Side-chain requirements for a nanobody against the signal recognition particle 9 kDa protein

A tryptophan, set in a helix among aliphatic and acidic neighbours, was the most distinctive residue of the site examined here. It belonged to the signal recognition particle 9 kDa protein from Heterotrichida, and the binder was a nanobody of 113 residues.

Target sequence, possibly a single domain: MVKFRDWDEFSIKGWELATNNPESTRWLLKWNSHRGEFKVKVTSAKQTYTYSLSNFEAEFNKVKQFSLTMTRLLSHSEESKKTKKKQRSRQ

Starting nanobody: DVQLQASGGGSVQAGGSLRLSCVASQNITDDDLMGWYRQVPGSQRERVALIWRRVTSYAGSVEGRFTISRDNAKNSIYLQMNNLKPEDSAVYYCRAFLSGNYWGQGTQVTVSS

Structure prediction before any mutation:
Amino acid sequence: MVKFRDWDEFSIKGWELATNNPESTRWLLKWNSHRGEFKVKVTSAKQTYTYSLSNFEAEFNKVKQFSLTMTRLLSHSEESKKTKKKQRSRQ
Amino acid sequence: DVQLQASGGGSVQAGGSLRLSCVASQNITDDDLMGWYRQVPGSQRERVALIWRRVTSYAGSVEGRFTISRDNAKNSIYLQMNNLKPEDSAVYYCRAFLSGNYWGQGTQVTVSS
Repeated sequence: MVKFRDWDEFSIKGWELATNNPESTRWLLKWNSHRGEFKVKVTSAKQTYTYSLSNFEAEFNKVKQFSLTMTRLLSHSEESKKTKKKQRSRQ
Repeated sequence: DVQLQASGGGSVQAGGSLRLSCVASQNITDDDLMGWYRQVPGSQRERVALIWRRVTSYAGSVEGRFTISRDNAKNSIYLQMNNLKPEDSAVYYCRAFLSGNYWGQGTQVTVSS
């Protein structure tokens, strides 16, 4: 298990796992009652990366952005095309 | 609708170098995850490199030989490929994770022994 103290380093390492092994990579947001903090965790096979949130409210937007990108990577079938053709209508 | 234009491919002898460029049709920022992938016919596209803010990630087969970079003023990312091997021959694609997932058209890289 690798604990990251830098969000950017955590993020790219987590995304690296998702691009290499989308079917085996999982991530979660976890609350630790003993420490009174949230953690973001990414796991794939034997690799586990974690980052502790010092202030969830202040860090909410970066966790949200991380989760959106992670979801896109884990869809496994990402293609070169416009993903929102129906949603781009002018009506 | 975001367009990505990749260029810089070509033919080189093993040990040579190439530099790929990818220009996006809209502004990119450090908060945009971008990358290079490559594909050999009959196989899935494989990740070559990712860049986000000041951090990068490389496939093990290219680490130490390839360098990804970004120039936000030119809406571009680059891939410097040194010490090329025949195994690096592929169509190279750039990818952007903006409001959606976008791929460029490919650029062919051919490395002859």

Nothing was measured at the bench, and all structures and effects on binding were computed predictions. Residues were numbered sequentially along each chain, without an antibody numbering scheme. Each variant was made from the best design so far, the incumbent, and compared with it. The first incumbent was the starting nanobody, which could not be placed on the target with confidence.

(1) The first variant, W52->I/R95->Y, altered the binding loops CDR2 and CDR3, where neither original residue had assignable contacts. It would seem that the pair left predicted affinity for the target lower. The variant also lacked a reliable pose, so no structural reason could be given.

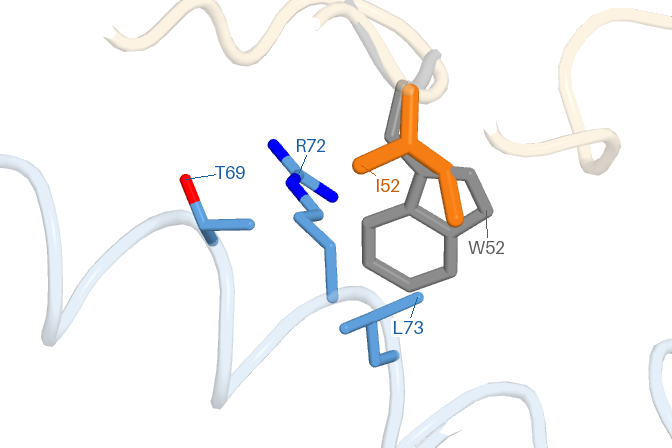
W52->I near target T69, R72 and L73, with the old binder laid onto the new pose, the old side chain in gray, the new in orange and target residues in blue. The close-ups each come from a single predicted structure, whose polar contacts are dashed; the text follows the consensus of the predictions, so the two can differ.

(2) F97->L/N101->L put leucines in place of an aromatic and a polar residue of CDR3, both without known partners. With these replacements, modelled binding weakened. The placement remained uncertain and offered no explanation.

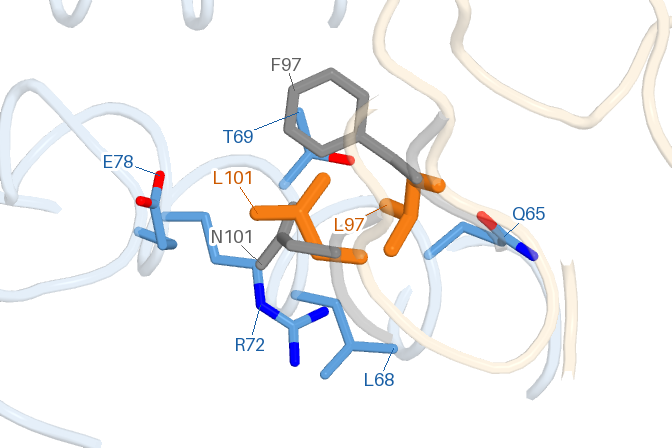
F97->L/N101->L with target Q65, L68, T69, R72 and E78.

(3) N101->G alone removed the side chain of the same CDR3 asparagine, whose contacts were still undefined. Its effect, in essence, was to reduce predicted binding. No dependable pose emerged, and the starting design remained the incumbent.

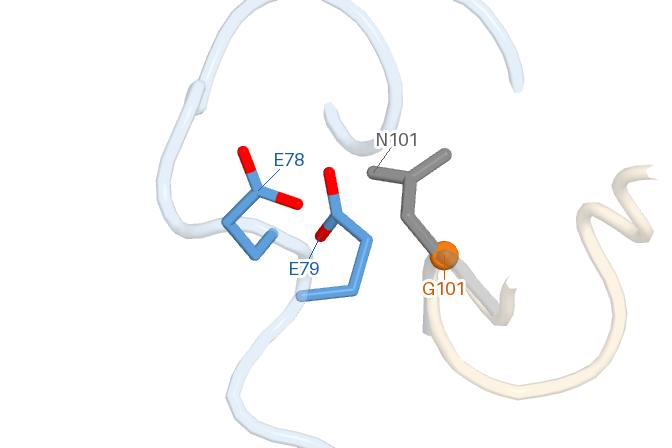
N101->G near target E78 and E79.

(4) W52->F/F97->H substituted smaller rings for two aromatic residues, in CDR2 and CDR3, that had no established contacts. Against the target, this form was predicted to perform far better than the incumbent, and both replacements were carried forward. A credible pose appeared, in which binder F52 lay against target D8, S11, I12 and W15, and binder H97 met target L73. A phenyl ring plausibly fitted the hydrophobic patch at target I12 and W15 better than the bulkier indole, although the credit could not be divided between the two replacements.

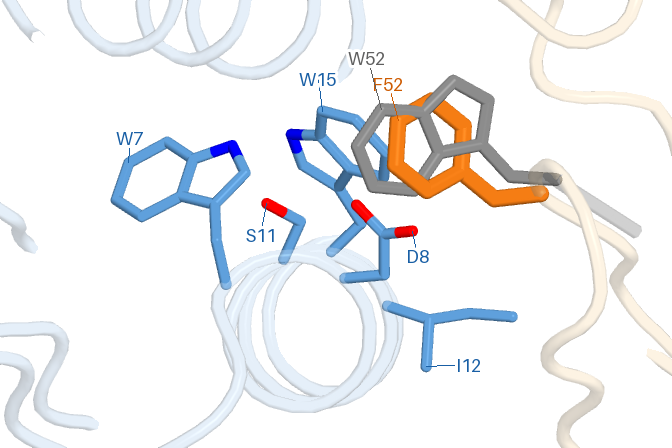
W52->F among target W7, D8, S11, I12 and W15.

(5) V55->I/N101->D enlarged a CDR2 valine that rested on target D8, E9 and I12, and placed a charge at a CDR3 position that grazed target R72, S77 and E79. The variant's computed affinity probably sank far below the incumbent's. Its pose could no longer be trusted. Crowding by the extra methyl group and repulsion between the aspartate and target E79 were both possible causes.

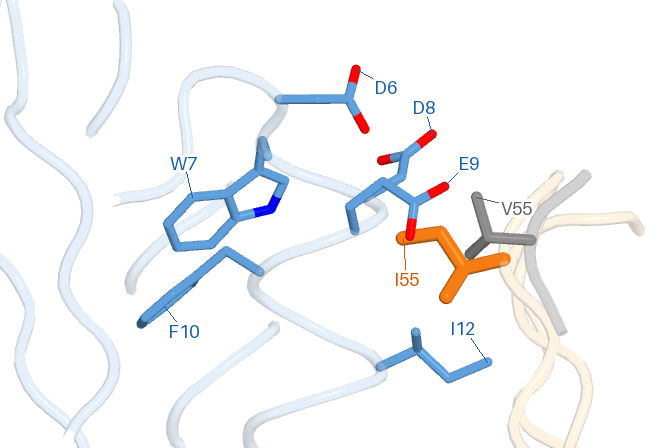
V55->I laid onto the earlier pose, beside target D8, E9 and I12.

(6) F52->K/R95->Y exchanged the CDR2 ring that contacted target D8, S11, I12 and W15, together with a CDR3 arginine that had no consistent partner. These replacements appeared to leave predicted affinity much lower. The nanobody lost its defined placement. Lysine might in principle have paired with target D8, but it was probably a poor substitute for a ring against target I12 and W15, and the tyrosine may have added to the loss.

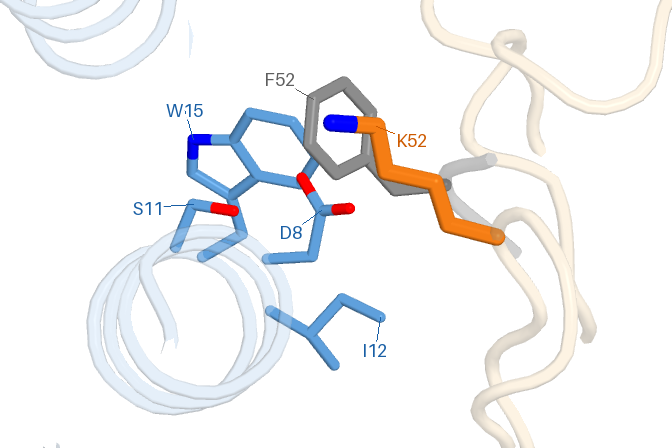
F52->K with target D8, S11, I12 and W15.

(7) T29->S/N101->G combined a change in CDR1, at a threonine with no stable target contact, with removal of the CDR3 side chain that brushed target R72, S77 and E79. With this pair, predicted binding improved, and the variant became the incumbent. The pose shifted, the backbone of binder G101 formed a hydrogen bond to target H76, and binder R95 gained another to the same histidine. Binder S29 still had no lasting contact.

Glycine may have let the loop approach the target helix more closely. Since N101->G had been unfavorable in variant 3, any benefit presumably depended on context, whether the pose that came with binder F52 and H97 or the accompanying serine.

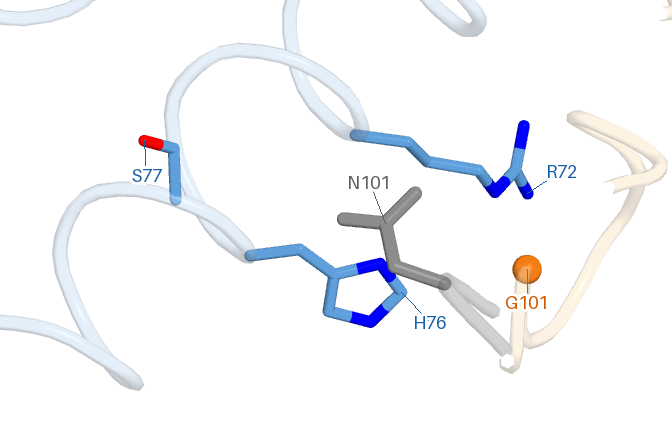
N101->G beside target R72, H76 and S77.

(8) L33->V/R53->N shortened a CDR1 leucine seated on target W15 and T69, and removed the CDR2 arginine that formed a salt bridge with target D8. What the pair did, basically, was reduce modelled binding sharply. The nanobody adopted a different pose, with its V33 against target I12 and its N53 only skimming target T19 and L73. Losing hydrophobic reach and a charge pair together probably undermined the earlier orientation.

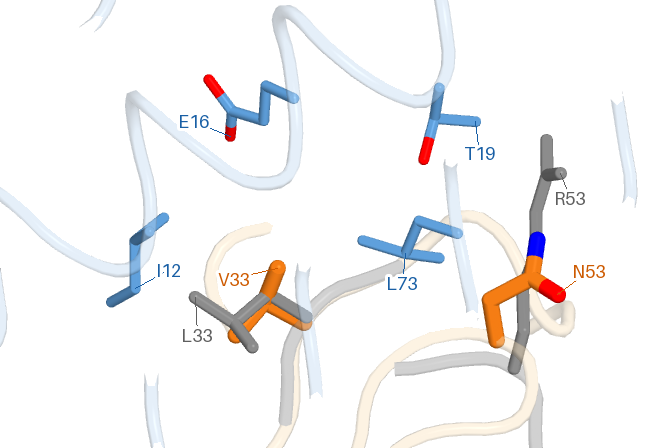
L33->V/R53->N with target I12, E16, T19 and L73, the old binder laid onto the new pose.

(9) H97->Y/G101->N altered the CDR3 histidine lying on target L73 and the glycine whose backbone bonded to target H76. This form performed worse than the incumbent in the prediction. Binder Y97 kept the contact with target L73, binder N101 hydrogen-bonded to the backbone of target R72, and binder L98 gained a backbone hydrogen bond to that arginine. The new bonds apparently did not compensate for losing the glycine's bond or for accommodating a larger ring.

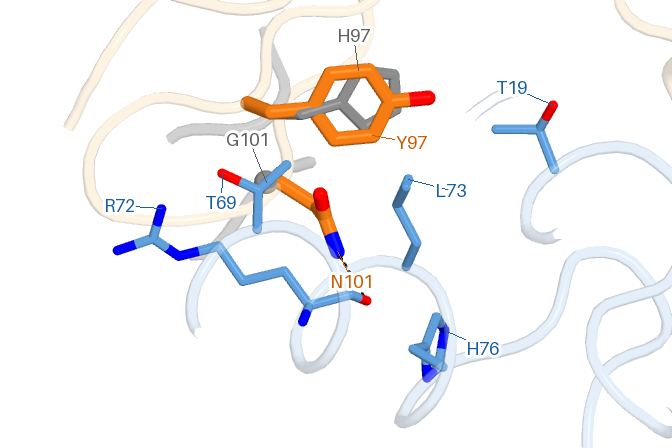
H97->Y/G101->N with target T19, T69, R72, L73 and H76.

(10) L33->R/R95->P replaced the CDR1 leucine on target W15 and T69, and the CDR3 arginine that both leaned on and hydrogen-bonded to target H76. Predicted affinity probably fell far below that of the incumbent. No reliable pose remained. A charged group was likely unsuited to the leucine's packing site, while proline could not reproduce the arginine's hydrogen bond and may have distorted the base of the loop.

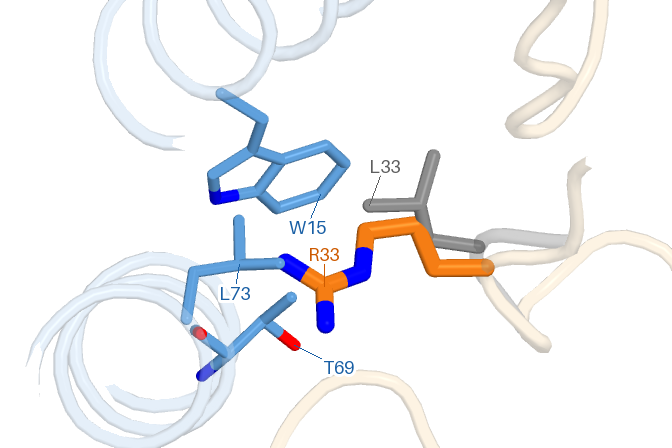
L33->R laid onto the earlier pose, near target W15, T69 and L73.

(11) I51->L/S99->G changed two peripheral residues, the first in CDR2 at the fringe of target I12 and the second in CDR3 at the fringe of target R72. It would seem that they left computed affinity lower. Both faint contacts persisted, so the interface did not explain the decline.

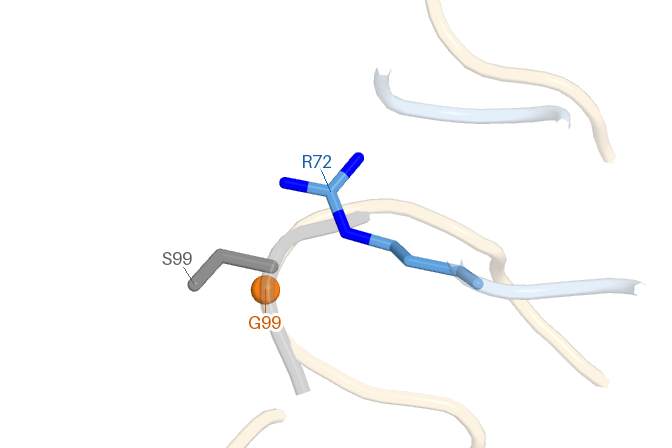
S99->G beside target R72.

(12) H97->L/G100->R removed the CDR3 ring on target L73 and added a long side chain where glycine had scarcely reached target H76. With these replacements, predicted binding weakened greatly. The complex could not be modelled with confidence. Leucine should have been chemically compatible with target L73, so ring shape, or the room and flexibility afforded by glycine, may have mattered more than hydrophobicity.

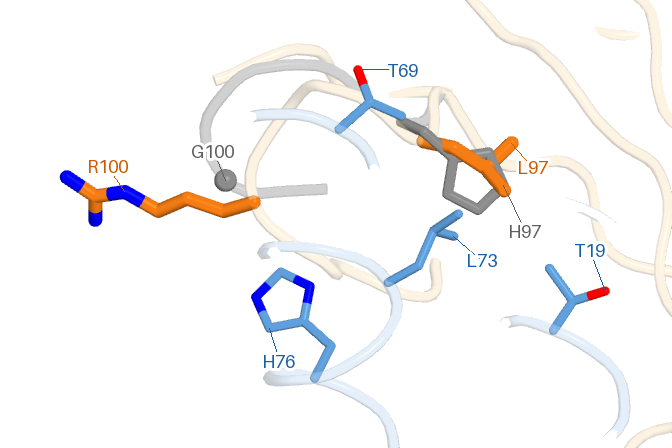
H97->L/G100->R laid onto the earlier pose, with target T19, T69, L73 and H76.

(13) L33->K/R54->Q exchanged the CDR1 leucine against target W15 and T69, along with a CDR2 arginine lacking any persistent contact. The net effect was a large reduction in expected binding. The pose became indeterminate. As in variant 10, a positive charge had displaced a nonpolar contact with the target tryptophan, which seemed the likelier cause, though it was not tested alone.

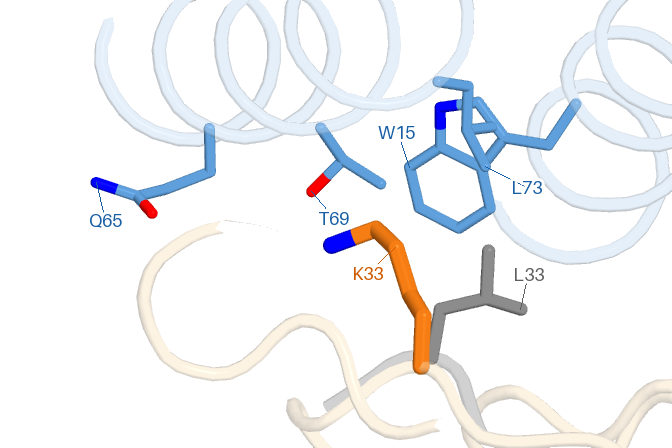
L33->K laid onto the earlier pose, near target W15, Q65, T69 and L73.

(14) L33->V/L50->E altered the same CDR1 leucine and a CDR2 leucine that lay across target I12 and E16. Against the target, this form was predicted to fare far worse than the incumbent. Its contacts could not be assigned. Glutamate would have brought a negative charge close to target E16 and covered target I12 poorly, perhaps compounding the shorter reach of valine.

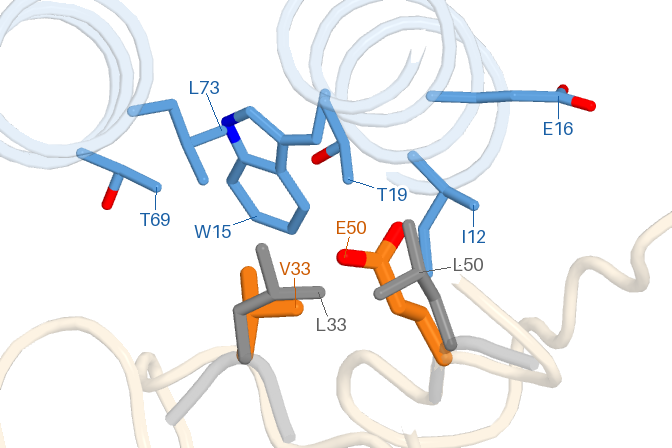
L33->V/L50->E with target I12, W15, E16, T19, T69 and L73.

(15) I51->T introduced a smaller, polar residue at the CDR2 position that only grazed target I12. The variant's predicted affinity probably stayed level with that of the incumbent, which was retained. Threonine made the same marginal contact, suggesting that this side chain contributed little to the interface. It also shared the beta-branching of isoleucine, which the leucine of variant 11 lacked, although that variant had carried a second replacement.

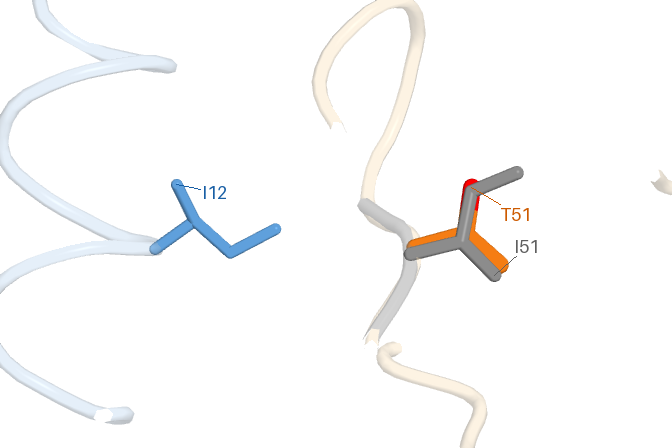
I51->T beside target I12.

(16) R95->N/G100->E changed two CDR3 neighbours of target H76, the arginine bonded to it and the glycine lightly touching it. The pair appeared to leave modelled affinity lower. In a shifted pose, binder N95 held no stable contact, and binder E100 pressed against target E78. The lost hydrogen bond and the closeness of two negative charges were each a plausible cost.

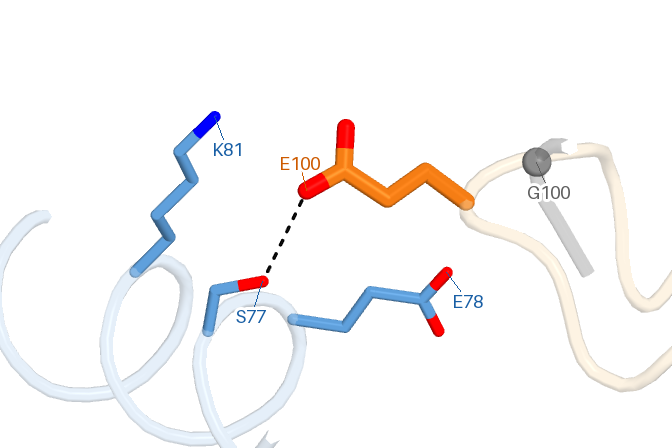
G100->E near target S77, E78 and K81, the old binder laid onto the new pose.

(17) L50->V/G100->R trimmed the CDR2 leucine on target I12 and E16 and enlarged the CDR3 glycine at the edge of target H76. With this combination, computed binding weakened severely. No convincing placement was found. Valine may have been too short to span the leucine's contacts, but the arginine, shared with variant 12, could equally have been responsible.

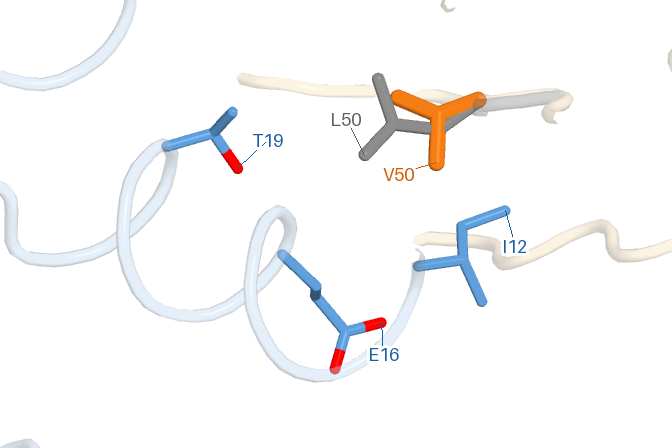
L50->V laid onto the earlier pose, with target I12, E16 and T19.

(18) L33->V/G100->R shortened the CDR1 leucine on target W15 and T69 and again replaced the glycine beside target H76. In essence, the pair cut predicted binding by a wide margin. Binder V33 retained both partners, while binder R100 merely brushed target R72. The pose shifted, adding contacts from binder D31 to target Q65 and from binder L50 to target W15, plus a backbone hydrogen bond from binder L98 to target R72.

Target E16, however, lost its packing against binder L50 and both its packing and its salt bridge with R47 of the nanobody framework. This suggested that engaging the glutamate was worth more than the contacts gained.

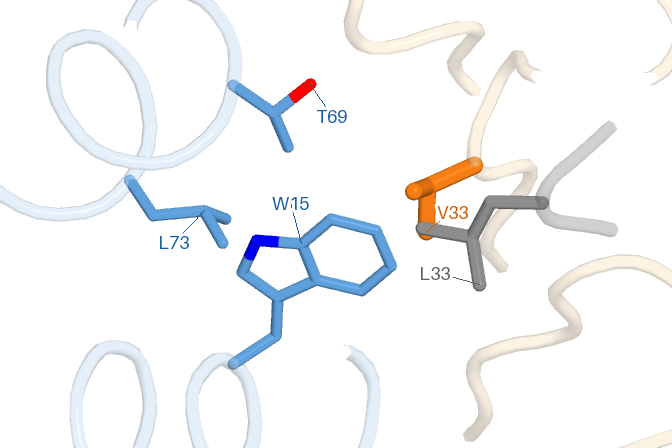
L33->V with target W15, T69 and L73.

(19) M34->L replaced a CDR1 methionine that had no sustained contact with the target. This form was predicted to perform better than the incumbent and succeeded it. Leucine had no steady partner either, so contacts did not account for the gain. This position usually faces the nanobody core, and leucine may have steadied the loop carrying binder L33.

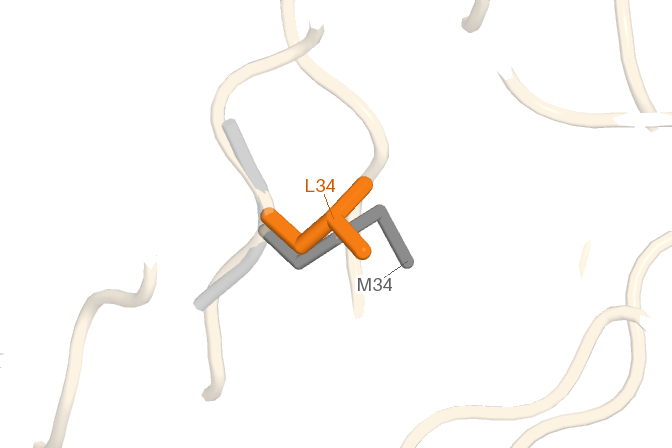
M34->L, with no target residue close enough to be drawn.

Variant 19 was the best design overall, carrying T29->S/M34->L/W52->F/F97->H/N101->G. It was predicted to bind far better than the starting nanobody, and its interface was modelled with moderate confidence.

Final nanobody: DVQLQASGGGSVQAGGSLRLSCVASQNISDDDLLGWYRQVPGSQRERVALIFRRVTSYAGSVEGRFTISRDNAKNSIYLQMNNLKPEDSAVYYCRAHLSGGYWGQGTQVTVSS

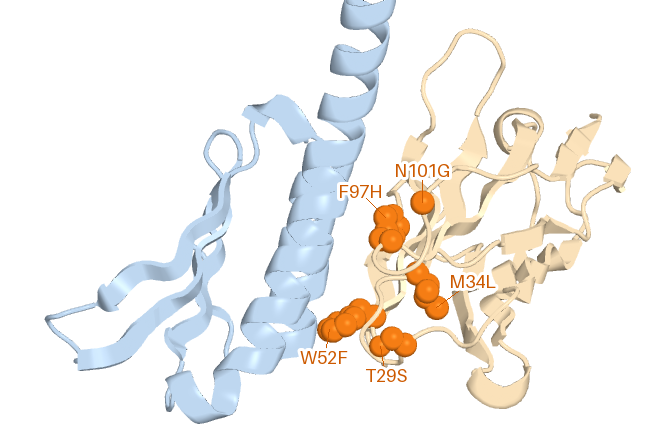
The whole final complex, with the target in pale blue, the binder in pale orange and the side chains that differ from the start as orange spheres.

The predictions favored a binder that covered target I12 and W15 with nonpolar side chains of suitable size. On the nanobody, this meant phenylalanine at 52, leucines at 33 and 50, and valine at 55, with leucine at 34 helping indirectly. Polar residues bordered this patch. Binder R53 paired with target D8, binder R47 formed a salt bridge with target E16 and a hydrogen bond to target N20, and binder S57 also hydrogen-bonded to target E16. Along the other target helix, binder D31, L98 and H97 rested on Q65, L68 and L73 respectively. Arginine at binder position 95 and glycine at 101 were preferred once a pose was established, although their bonds to target H76 were not evident in the final interface.

The predictions disfavored variants that put a charge at binder positions 33, 50 or 52, shortened either contact leucine, gave up the salt bridges to target D8 or E16, or placed a large charged residue at binder position 100. Because these replacements all came in pairs, the advice was firmest where the pattern recurred with different partners, as it did for keeping leucine at 33 and glycine at 100.